Nanobody variants against a putative pterin-4-alpha-carbinolamine dehydratase

The starting design is a 126-residue nanobody that sets all three CDR loops against a helical stretch and adjoining loop of its target, a putative pterin-4-alpha-carbinolamine dehydratase from Alphaproteobacteria. The structures are predictions, and every binding outcome is inferred from them rather than measured.

Target sequence: MADLLPESERDAALAPLLESGWTVADGRDALTRSYQFRNFIDAFGFMTRAAIWAEKWKHHPEWSNVYNRVDVTLTTHDAGGLTELDVKLAKKMNQLADD

Starting nanobody: EVQLVESGGGLVQPGGSLRLSCAASGFTFSSYNIIHWVRRAPGKGEELVARLILVVDSTYYADSVKGRFTISADISKNTAYLQMNSLRVEDTAVYYCARREVIRTPRGMGVSERHWGQGTLVTVSS

Predicted starting complex, target first:
């Protein structure tokens, strides 16, 4: 079971994600980001690739897709907030979106 | 008043070097700051040249400058730097320093808008 990000490490772990376009969601300890793609094919391709990593790591996003936009929320429900798994998946999603 | 002042630009021959400085006044650089160097060539859009995320000492460089440019900061001098080596004609541009920071709000966490300096001109020409 992953533990909450220690307060002493939290800002350092989140800073690169915040710079890239993630935010911590209102009222939740959760990372959120919208990804905009050229078309639905690219958006769904991104989701398909991200889903493979999510299943490999047993850590799944709350997400939705409308045409070329994918909205993502990451949090660790069992821990009640952000863990290293959320940070790890967010970084992977950024990498996949840049490919 | 909060200001970023770039300096160190000028005319240089291809293959030469310049060191740009970005001095902060009215505030102090901290580990929560993220420093950008952005350039704008005539008739072209903005290009992020380098970025330094101070809290993790993480750097990014555009492919066009990787291996030639180095971003750094000296918090004790309240100044960020861009060392530019092996300069090429295509590096000719106005170079801007910008700063943003990790912020906490009642609504969550994010990064601030970029606060820009006025820019310094670099001309690389024979």
């Amino acid at each position: 079971m992953a533990d909450l990000l220690p307060e002493s490490e939290r800002d350092a772990a989140l800073a690169p994600l915040l710079e890239s376009g993630w935010t911590v969601a209102d009222g939740r300890d959760a990372l959120t980001r919208s990804y905009q793609f050229r078309n639905f094919i690219d958006a769904f391709g991104f989701m398909t690739r991200a889903a493979i990593w999510a299943e490999k790591w047993k850590h799944h996003p709350e997400w939705s897709n409308v045409y070329n936009r994918v909205d993502v929320t990451l949090t660790t429900h069992d821990a009640g907030g952000l863990t290293e798994l959320d940070v790890k998946l967010a970084k992977k999603m950024n990498q996949l979106a840049d490919d | 008043e909060v200001q970023l002042v770039e300096s160190g630009g000028g005319l240089v021959q291809p293959g030469g070097s310049l060191r740009l400085s970005c001095a902060a006044s009215g505030f102090t650089f901290s580990s929560y700051n993220i420093i950008h160097w952005v350039r704008r060539a005539p008739g072209k859009g903005e290009e992020l040249v380098a970025r330094l995320i101070l809290v993790v000492d993480s750097t990014y460089y555009a492919d066009s400058v990787k291996g030639r440019f180095t971003i750094s900061a000296d918090i004790s001098k309240n100044t960020a730097y861009l060392q530019m080596n092996s300069l090429r004609v295509e590096d000719t541009a106005v170079y801007y320093c910008a700063r943003r920071e990790v912020i906490r709000t009642p609504r969550g966490m994010g990064v601030s808008e970029r606060h820009w300096g006025q820019g310094t001109l670099v001309t690389v020409s024979s």

Numbering is sequential along each chain, and residues are the nanobody's unless marked as the target's. Ile34, His36, Arg51, Ile53 and Arg100 surround target Glu19. Tyr32 and Arg104 engage target Asp11, Val55 and Val56 cover target Ala12, and Val102, Met109 and Val111 meet target Leu18. Each mutant is made from and compared with the parent sequence, meaning the best design so far.

Ile34 to Arg, in CDR1, is predicted to be harmful. Isoleucine rests against target Glu19, and although arginine could in principle pair with that acid, the mutant has no reliable modelled placement. A long, charged side chain may fit poorly here.

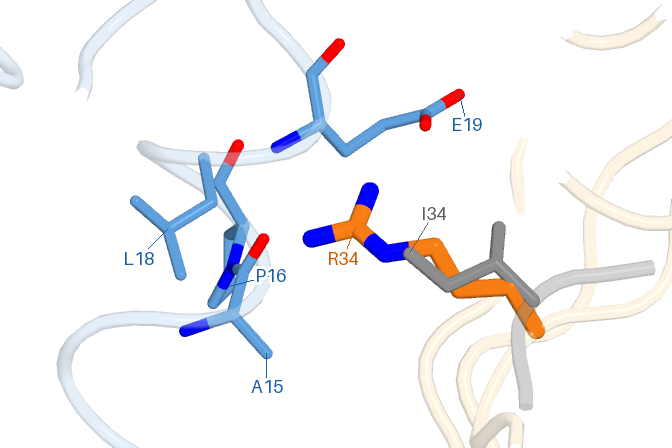
Ile34 to Arg overlaid on the parent pose, with the old side chain gray, the new one orange, and target Ala15, Pro16, Leu18 and Glu19 blue. Only one of the repeated predictions is pictured each time, with dashes for its possible hydrogen bonds; the description keeps to bonds found in a majority of the models.

Met109 to Arg, in CDR3, is expected to hurt. Methionine lies across target Leu14, Leu18 and Val24, and its backbone hydrogen-bonds to that valine's backbone. With arginine the pose becomes uncertain, plausibly because burying charge in this hydrophobic patch is costly.

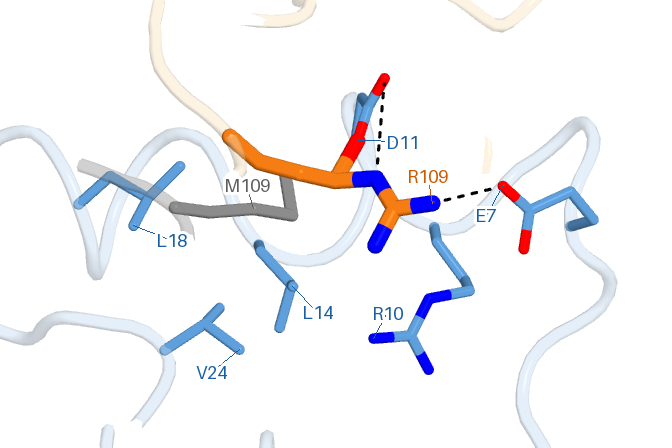
Met109 to Arg near target Leu14, Leu18 and Val24.

Ser58 to Asp, Met109 to Ile and Gly110 to Thr are together predicted to be damaging. Ser58 has no stable contact and Gly110 only grazes target Leu18, so losing methionine's reach is a possible cause. The mutant cannot be placed with confidence, however, and the effects cannot be separated.

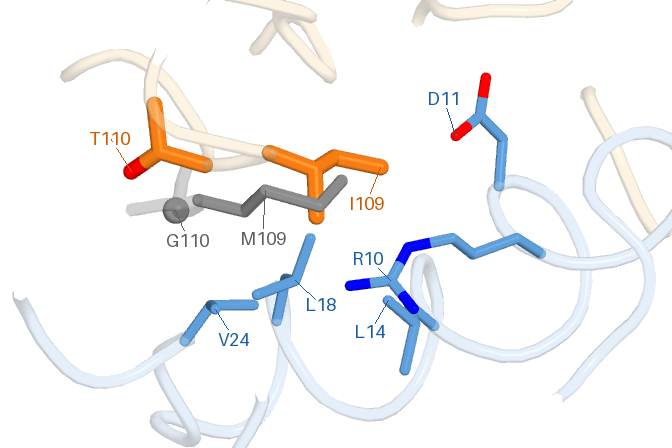
Met109 to Ile and Gly110 to Thr near target Leu14, Leu18 and Val24.

With Arg51 to Leu, Ile53 to Leu and Arg100 to Thr, the nanobody is predicted to bind more weakly. All three original residues touch target Glu19, Arg100 through a salt bridge. No dependable pose emerges, perhaps because two positive charges beside the acid are gone.

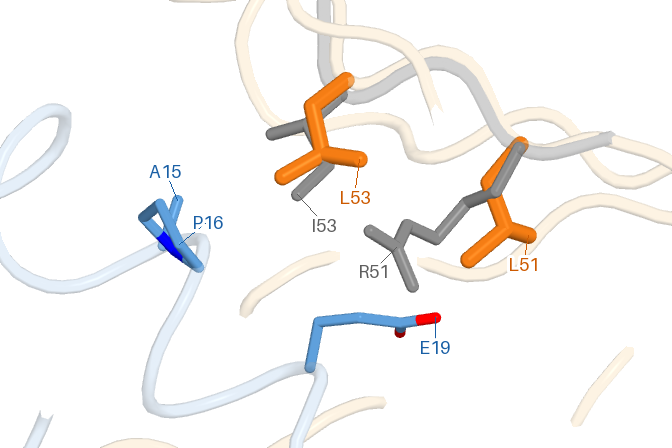
Arg51 to Leu and Ile53 to Leu overlaid on the parent pose, with target Ala15, Pro16 and Glu19.

Val55 to Gly, in CDR2, is predicted to be harmful. Valine covers target Ala12, whereas glycine has no side chain to offer and may loosen the loop. How this mutant docks is unclear.

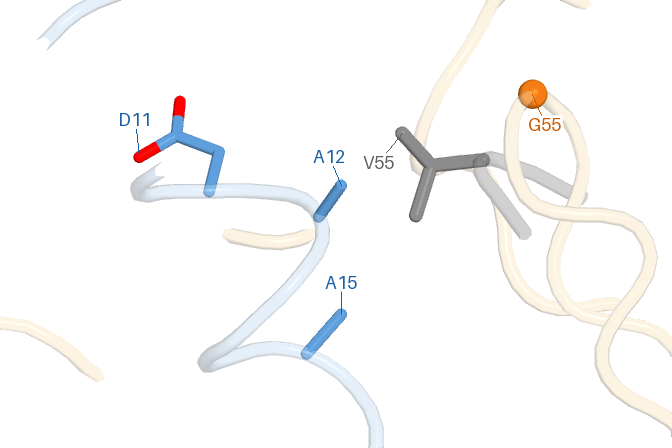
Val55 to Gly beside target Asp11, Ala12 and Ala15.

Val102 to Ile, in CDR3, is expected to help, and it enters the parent sequence. The contact shifts from target Leu18 to target Ala15. The extra carbon probably lets a still hydrophobic side chain fill the space over the small alanine.

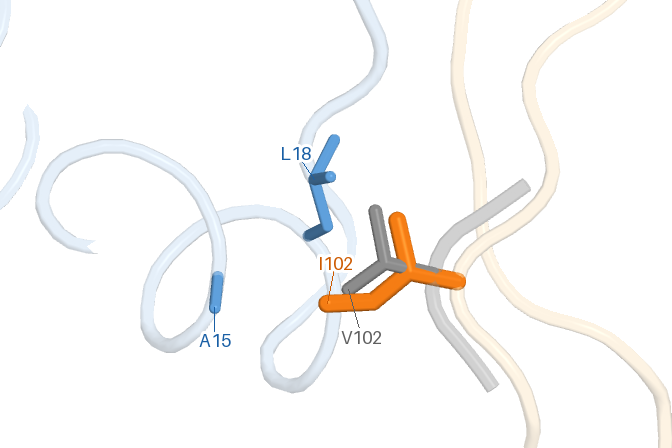
Val102 to Ile with target Ala15 and Leu18.

Combining Tyr32 to Asn, Val55 to Tyr and Arg100 to Asp is predicted to be severely damaging. The changes remove the tyrosine that hydrogen-bonds to target Asp11, add bulk by target Ala12, and turn the salt-bridge partner of target Glu19 into an acid. Any of these could underlie the lack of a credible pose.

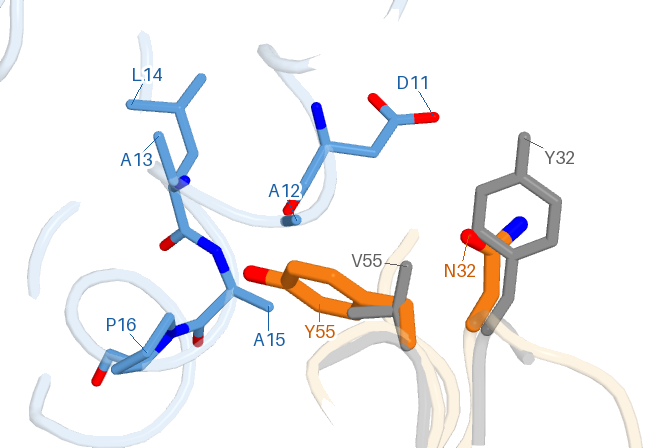
Tyr32 to Asn and Val55 to Tyr overlaid on the parent pose, along target Asp11 through Pro16.

Arg100 to Ala, Arg107 to Ala and Gly108 to Asn are jointly expected to hurt badly. In the parent sequence, Arg107 lies against target Asp26 with a hydrogen bond between their backbones, and Gly108 brushes the same loop. The mutant's placement is unresolved. Losing the Arg100 salt bridge may contribute, but its share is unknown.

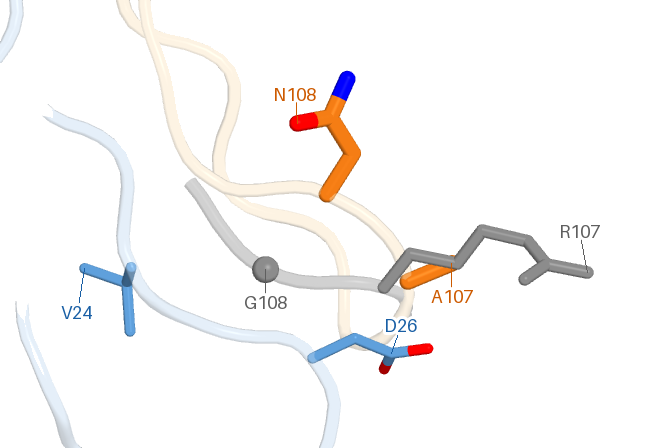
Arg107 to Ala and Gly108 to Asn beside target Val24 and Asp26.

With Val55 to Leu, the nanobody is predicted to bind much more tightly, and the change is carried forward. Leucine keeps the contact with target Ala12 and also reaches target Asp11. Its greater length seems to give fuller coverage of this turn of the helix.

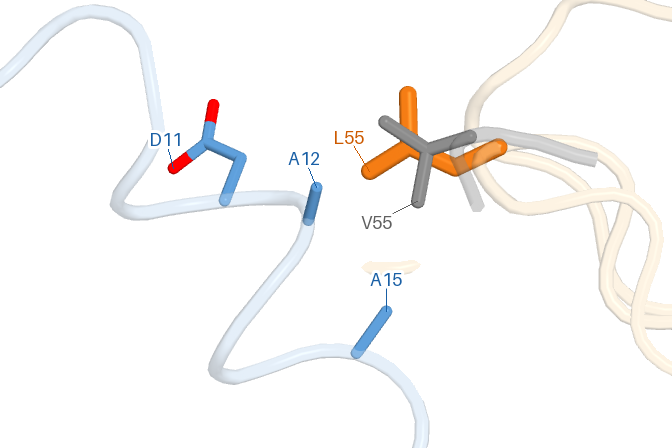
Val55 to Leu beside target Asp11, Ala12 and Ala15.

Arg100 to Tyr, in CDR3, is predicted to be harmful. Arginine here makes a salt bridge to target Glu19 and a hydrogen bond to its backbone. Tyrosine still touches and hydrogen-bonds to the glutamate, and Ile102 gains contact with target Leu18, but these apparently cannot replace the charge pairing.

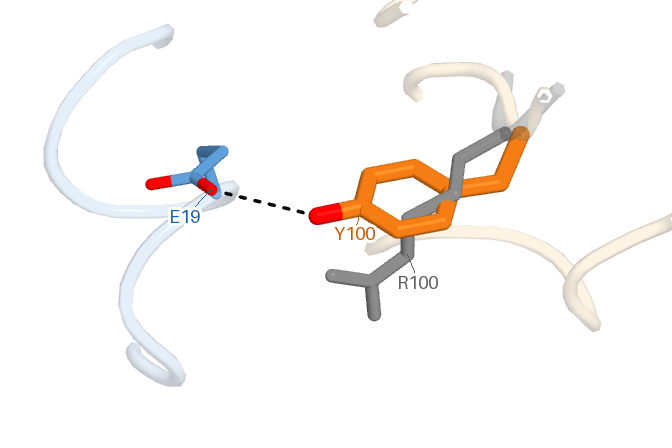
Arg100 to Tyr next to target Glu19.

Changing Arg51 to Thr, in CDR2, is expected to hurt. Arginine presses against target Glu19, which the shorter, neutral threonine scarcely reaches. The hydrogen bonds from His36 to that glutamate and from Arg100 to its backbone also disappear, suggesting that Arg51 helps organize the cluster.

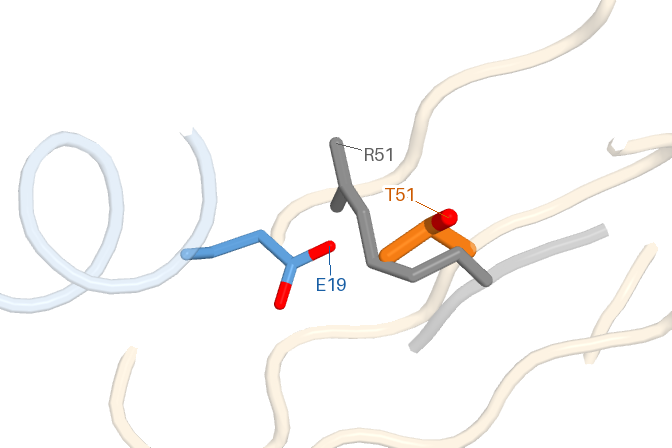
Arg51 to Thr next to target Glu19.

Leu55 to Tyr is predicted to be highly damaging. Tyrosine touches target Asp11 and Ala12 as leucine does, while Arg100 loses its hydrogen bond to the target Glu19 backbone. The contacts hardly explain so large an effect, though the rigid ring may be too bulky.

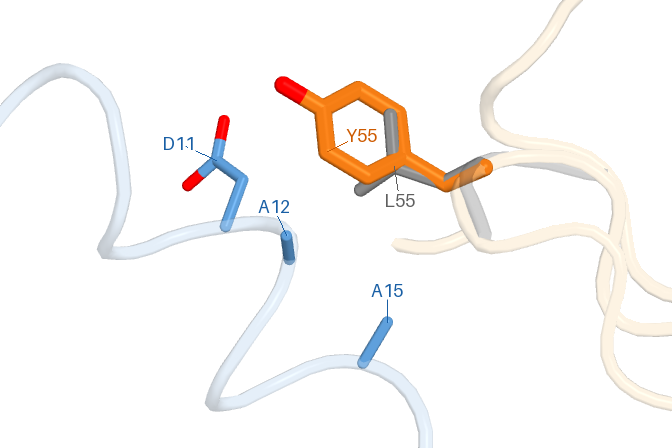
Leu55 to Tyr beside target Asp11, Ala12 and Ala15.

The Val56 to Gly mutant is predicted to bind more weakly. This CDR2 position goes from resting on target Ala12 to merely skimming it, and Arg100 lets go of the target Glu19 backbone. Reduced nonpolar coverage of the alanine is a likely cost.

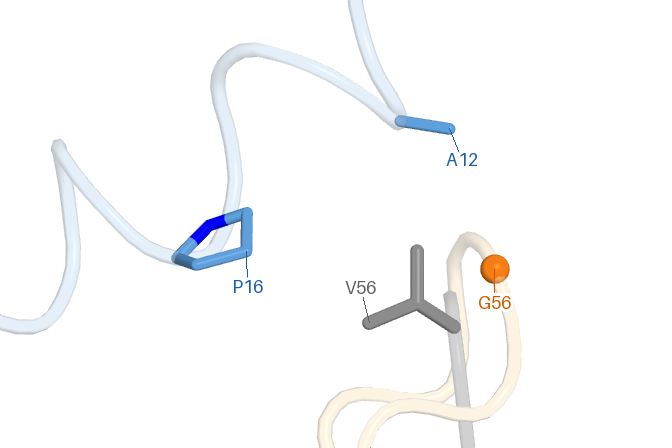
Val56 to Gly with target Ala12 and Pro16.

Tyr32 to Lys, in CDR1, is expected to hurt. Tyrosine both leans on and hydrogen-bonds to target Asp11, whereas lysine finds no lasting partner despite its complementary charge. Arg107 also comes away from target Asp26. The ring probably positions a donor better than a flexible chain does.

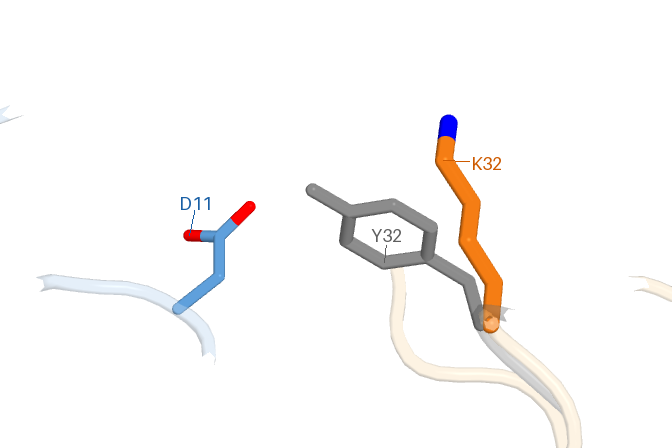
Tyr32 to Lys next to target Asp11.

With Ile34 to Lys, the nanobody is predicted to bind far more weakly. It adopts a different pose, in which lysine hydrogen-bonds to target Thr23 and the backbones of target Leu18 and Trp22, replacing isoleucine's contact with target Glu19. These new bonds may be poor compensation for the original fit.

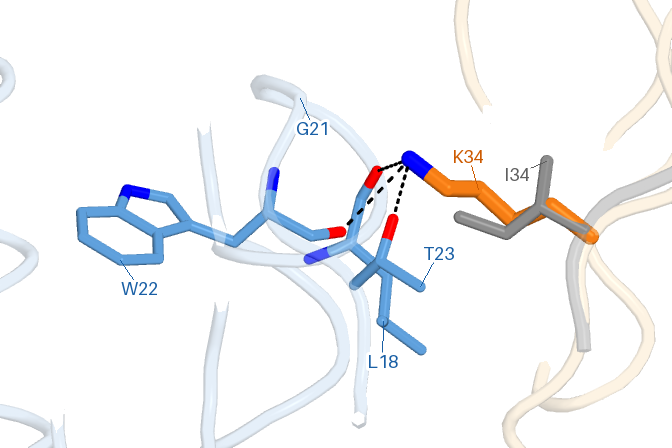
Ile34 to Lys, with the parent nanobody overlaid on the new pose near target Leu18, Gly21, Trp22 and Thr23.

Ile34 to Asn is predicted to be very harmful. Asparagine stays against target Glu19 and even adds a hydrogen bond, so the contacts do not account for the result. Taken with arginine and lysine, it suggests that this position needs a hydrophobic side chain, perhaps to support its neighbors.

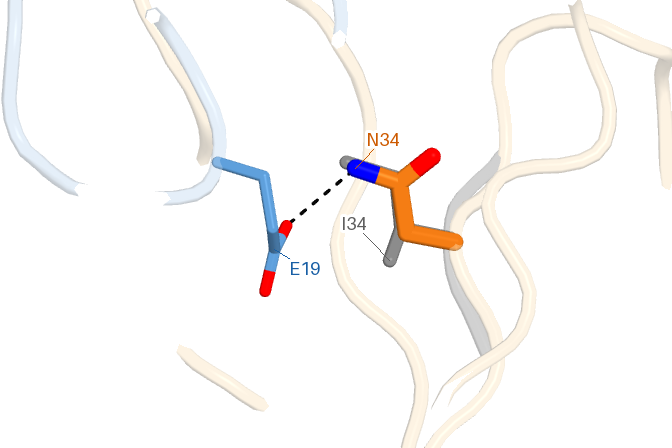
Ile34 to Asn next to target Glu19.

Ser58 to Asp, Thr105 to Gly and Pro106 to Gly are together predicted to be advantageous, and all are kept. None of the old residues has a stable contact, and the new ones only brush the target, Asp58 at target Pro16 and the glycines at target Asp26. Arg107, however, leaves target Asp26 for a salt bridge with target Glu7 and a backbone hydrogen bond with target Arg10. A more flexible CDR3 may allow this shift, outweighing the closeness of the two arginines and the loss of Arg100's bond to the target Glu19 backbone. No single change can be credited.

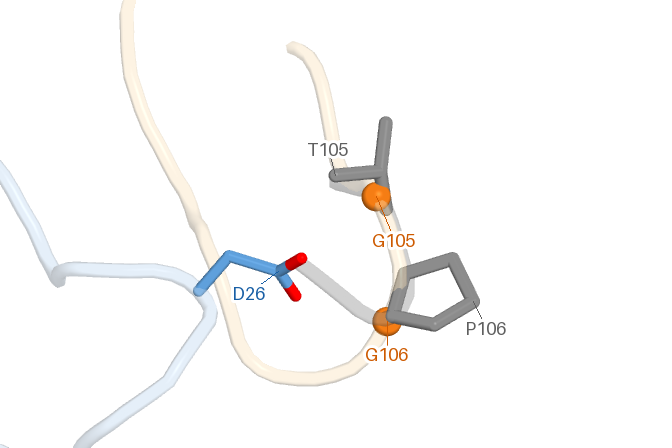
Thr105 to Gly and Pro106 to Gly near target Asp26.

The best design overall carries Val55 to Leu, Ser58 to Asp, Val102 to Ile, Thr105 to Gly and Pro106 to Gly. Its interface is modelled with confidence, and it is predicted to bind much more tightly than the starting design.

Best sequence: EVQLVESGGGLVQPGGSLRLSCAASGFTFSSYNIIHWVRRAPGKGEELVARLILLVDDTYYADSVKGRFTISADISKNTAYLQMNSLRVEDTAVYYCARREIIRGGRGMGVSERHWGQGTLVTVSS

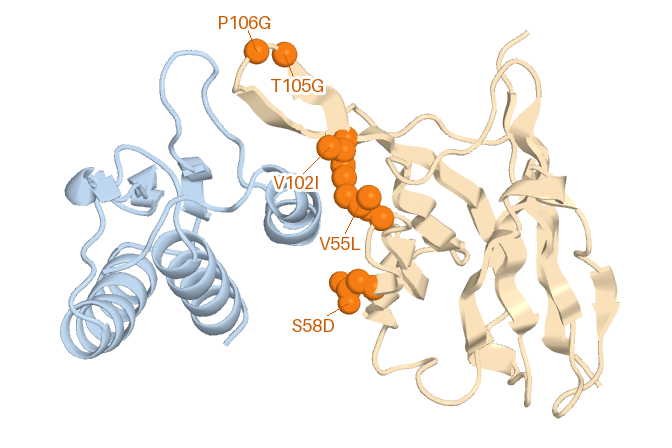
The whole final complex, with the target pale blue, the nanobody pale orange, and side chains that differ from the start as orange spheres.

Against this target, the predictions favor polar partners for the acidic residues and well-sized hydrophobic groups between them. Around target Glu19, that means arginines at 51 and 100, a hydrogen bond from His36, and nonpolar Ile34 and Ile53. Tyr32 and Arg104 hold target Asp11, while Arg107, following two glycines, pairs with target Glu7 and Asp29. Medium aliphatic side chains suit the alanines, with Leu55 and Val56 on target Ala12 and Ile102 on target Ala15. Met109 and Val111 cover target Leu18, and Met109 also pairs its backbone with that of target Val24.

The predictions disfavor polar or charged residues at 34, lysine at 32, glycine at 55 or 56, tyrosine at 55, arginine at 109, and removing the arginine at 51 or 100. An added hydrogen bond or complementary charge is not expected to help if it costs a good nonpolar fit.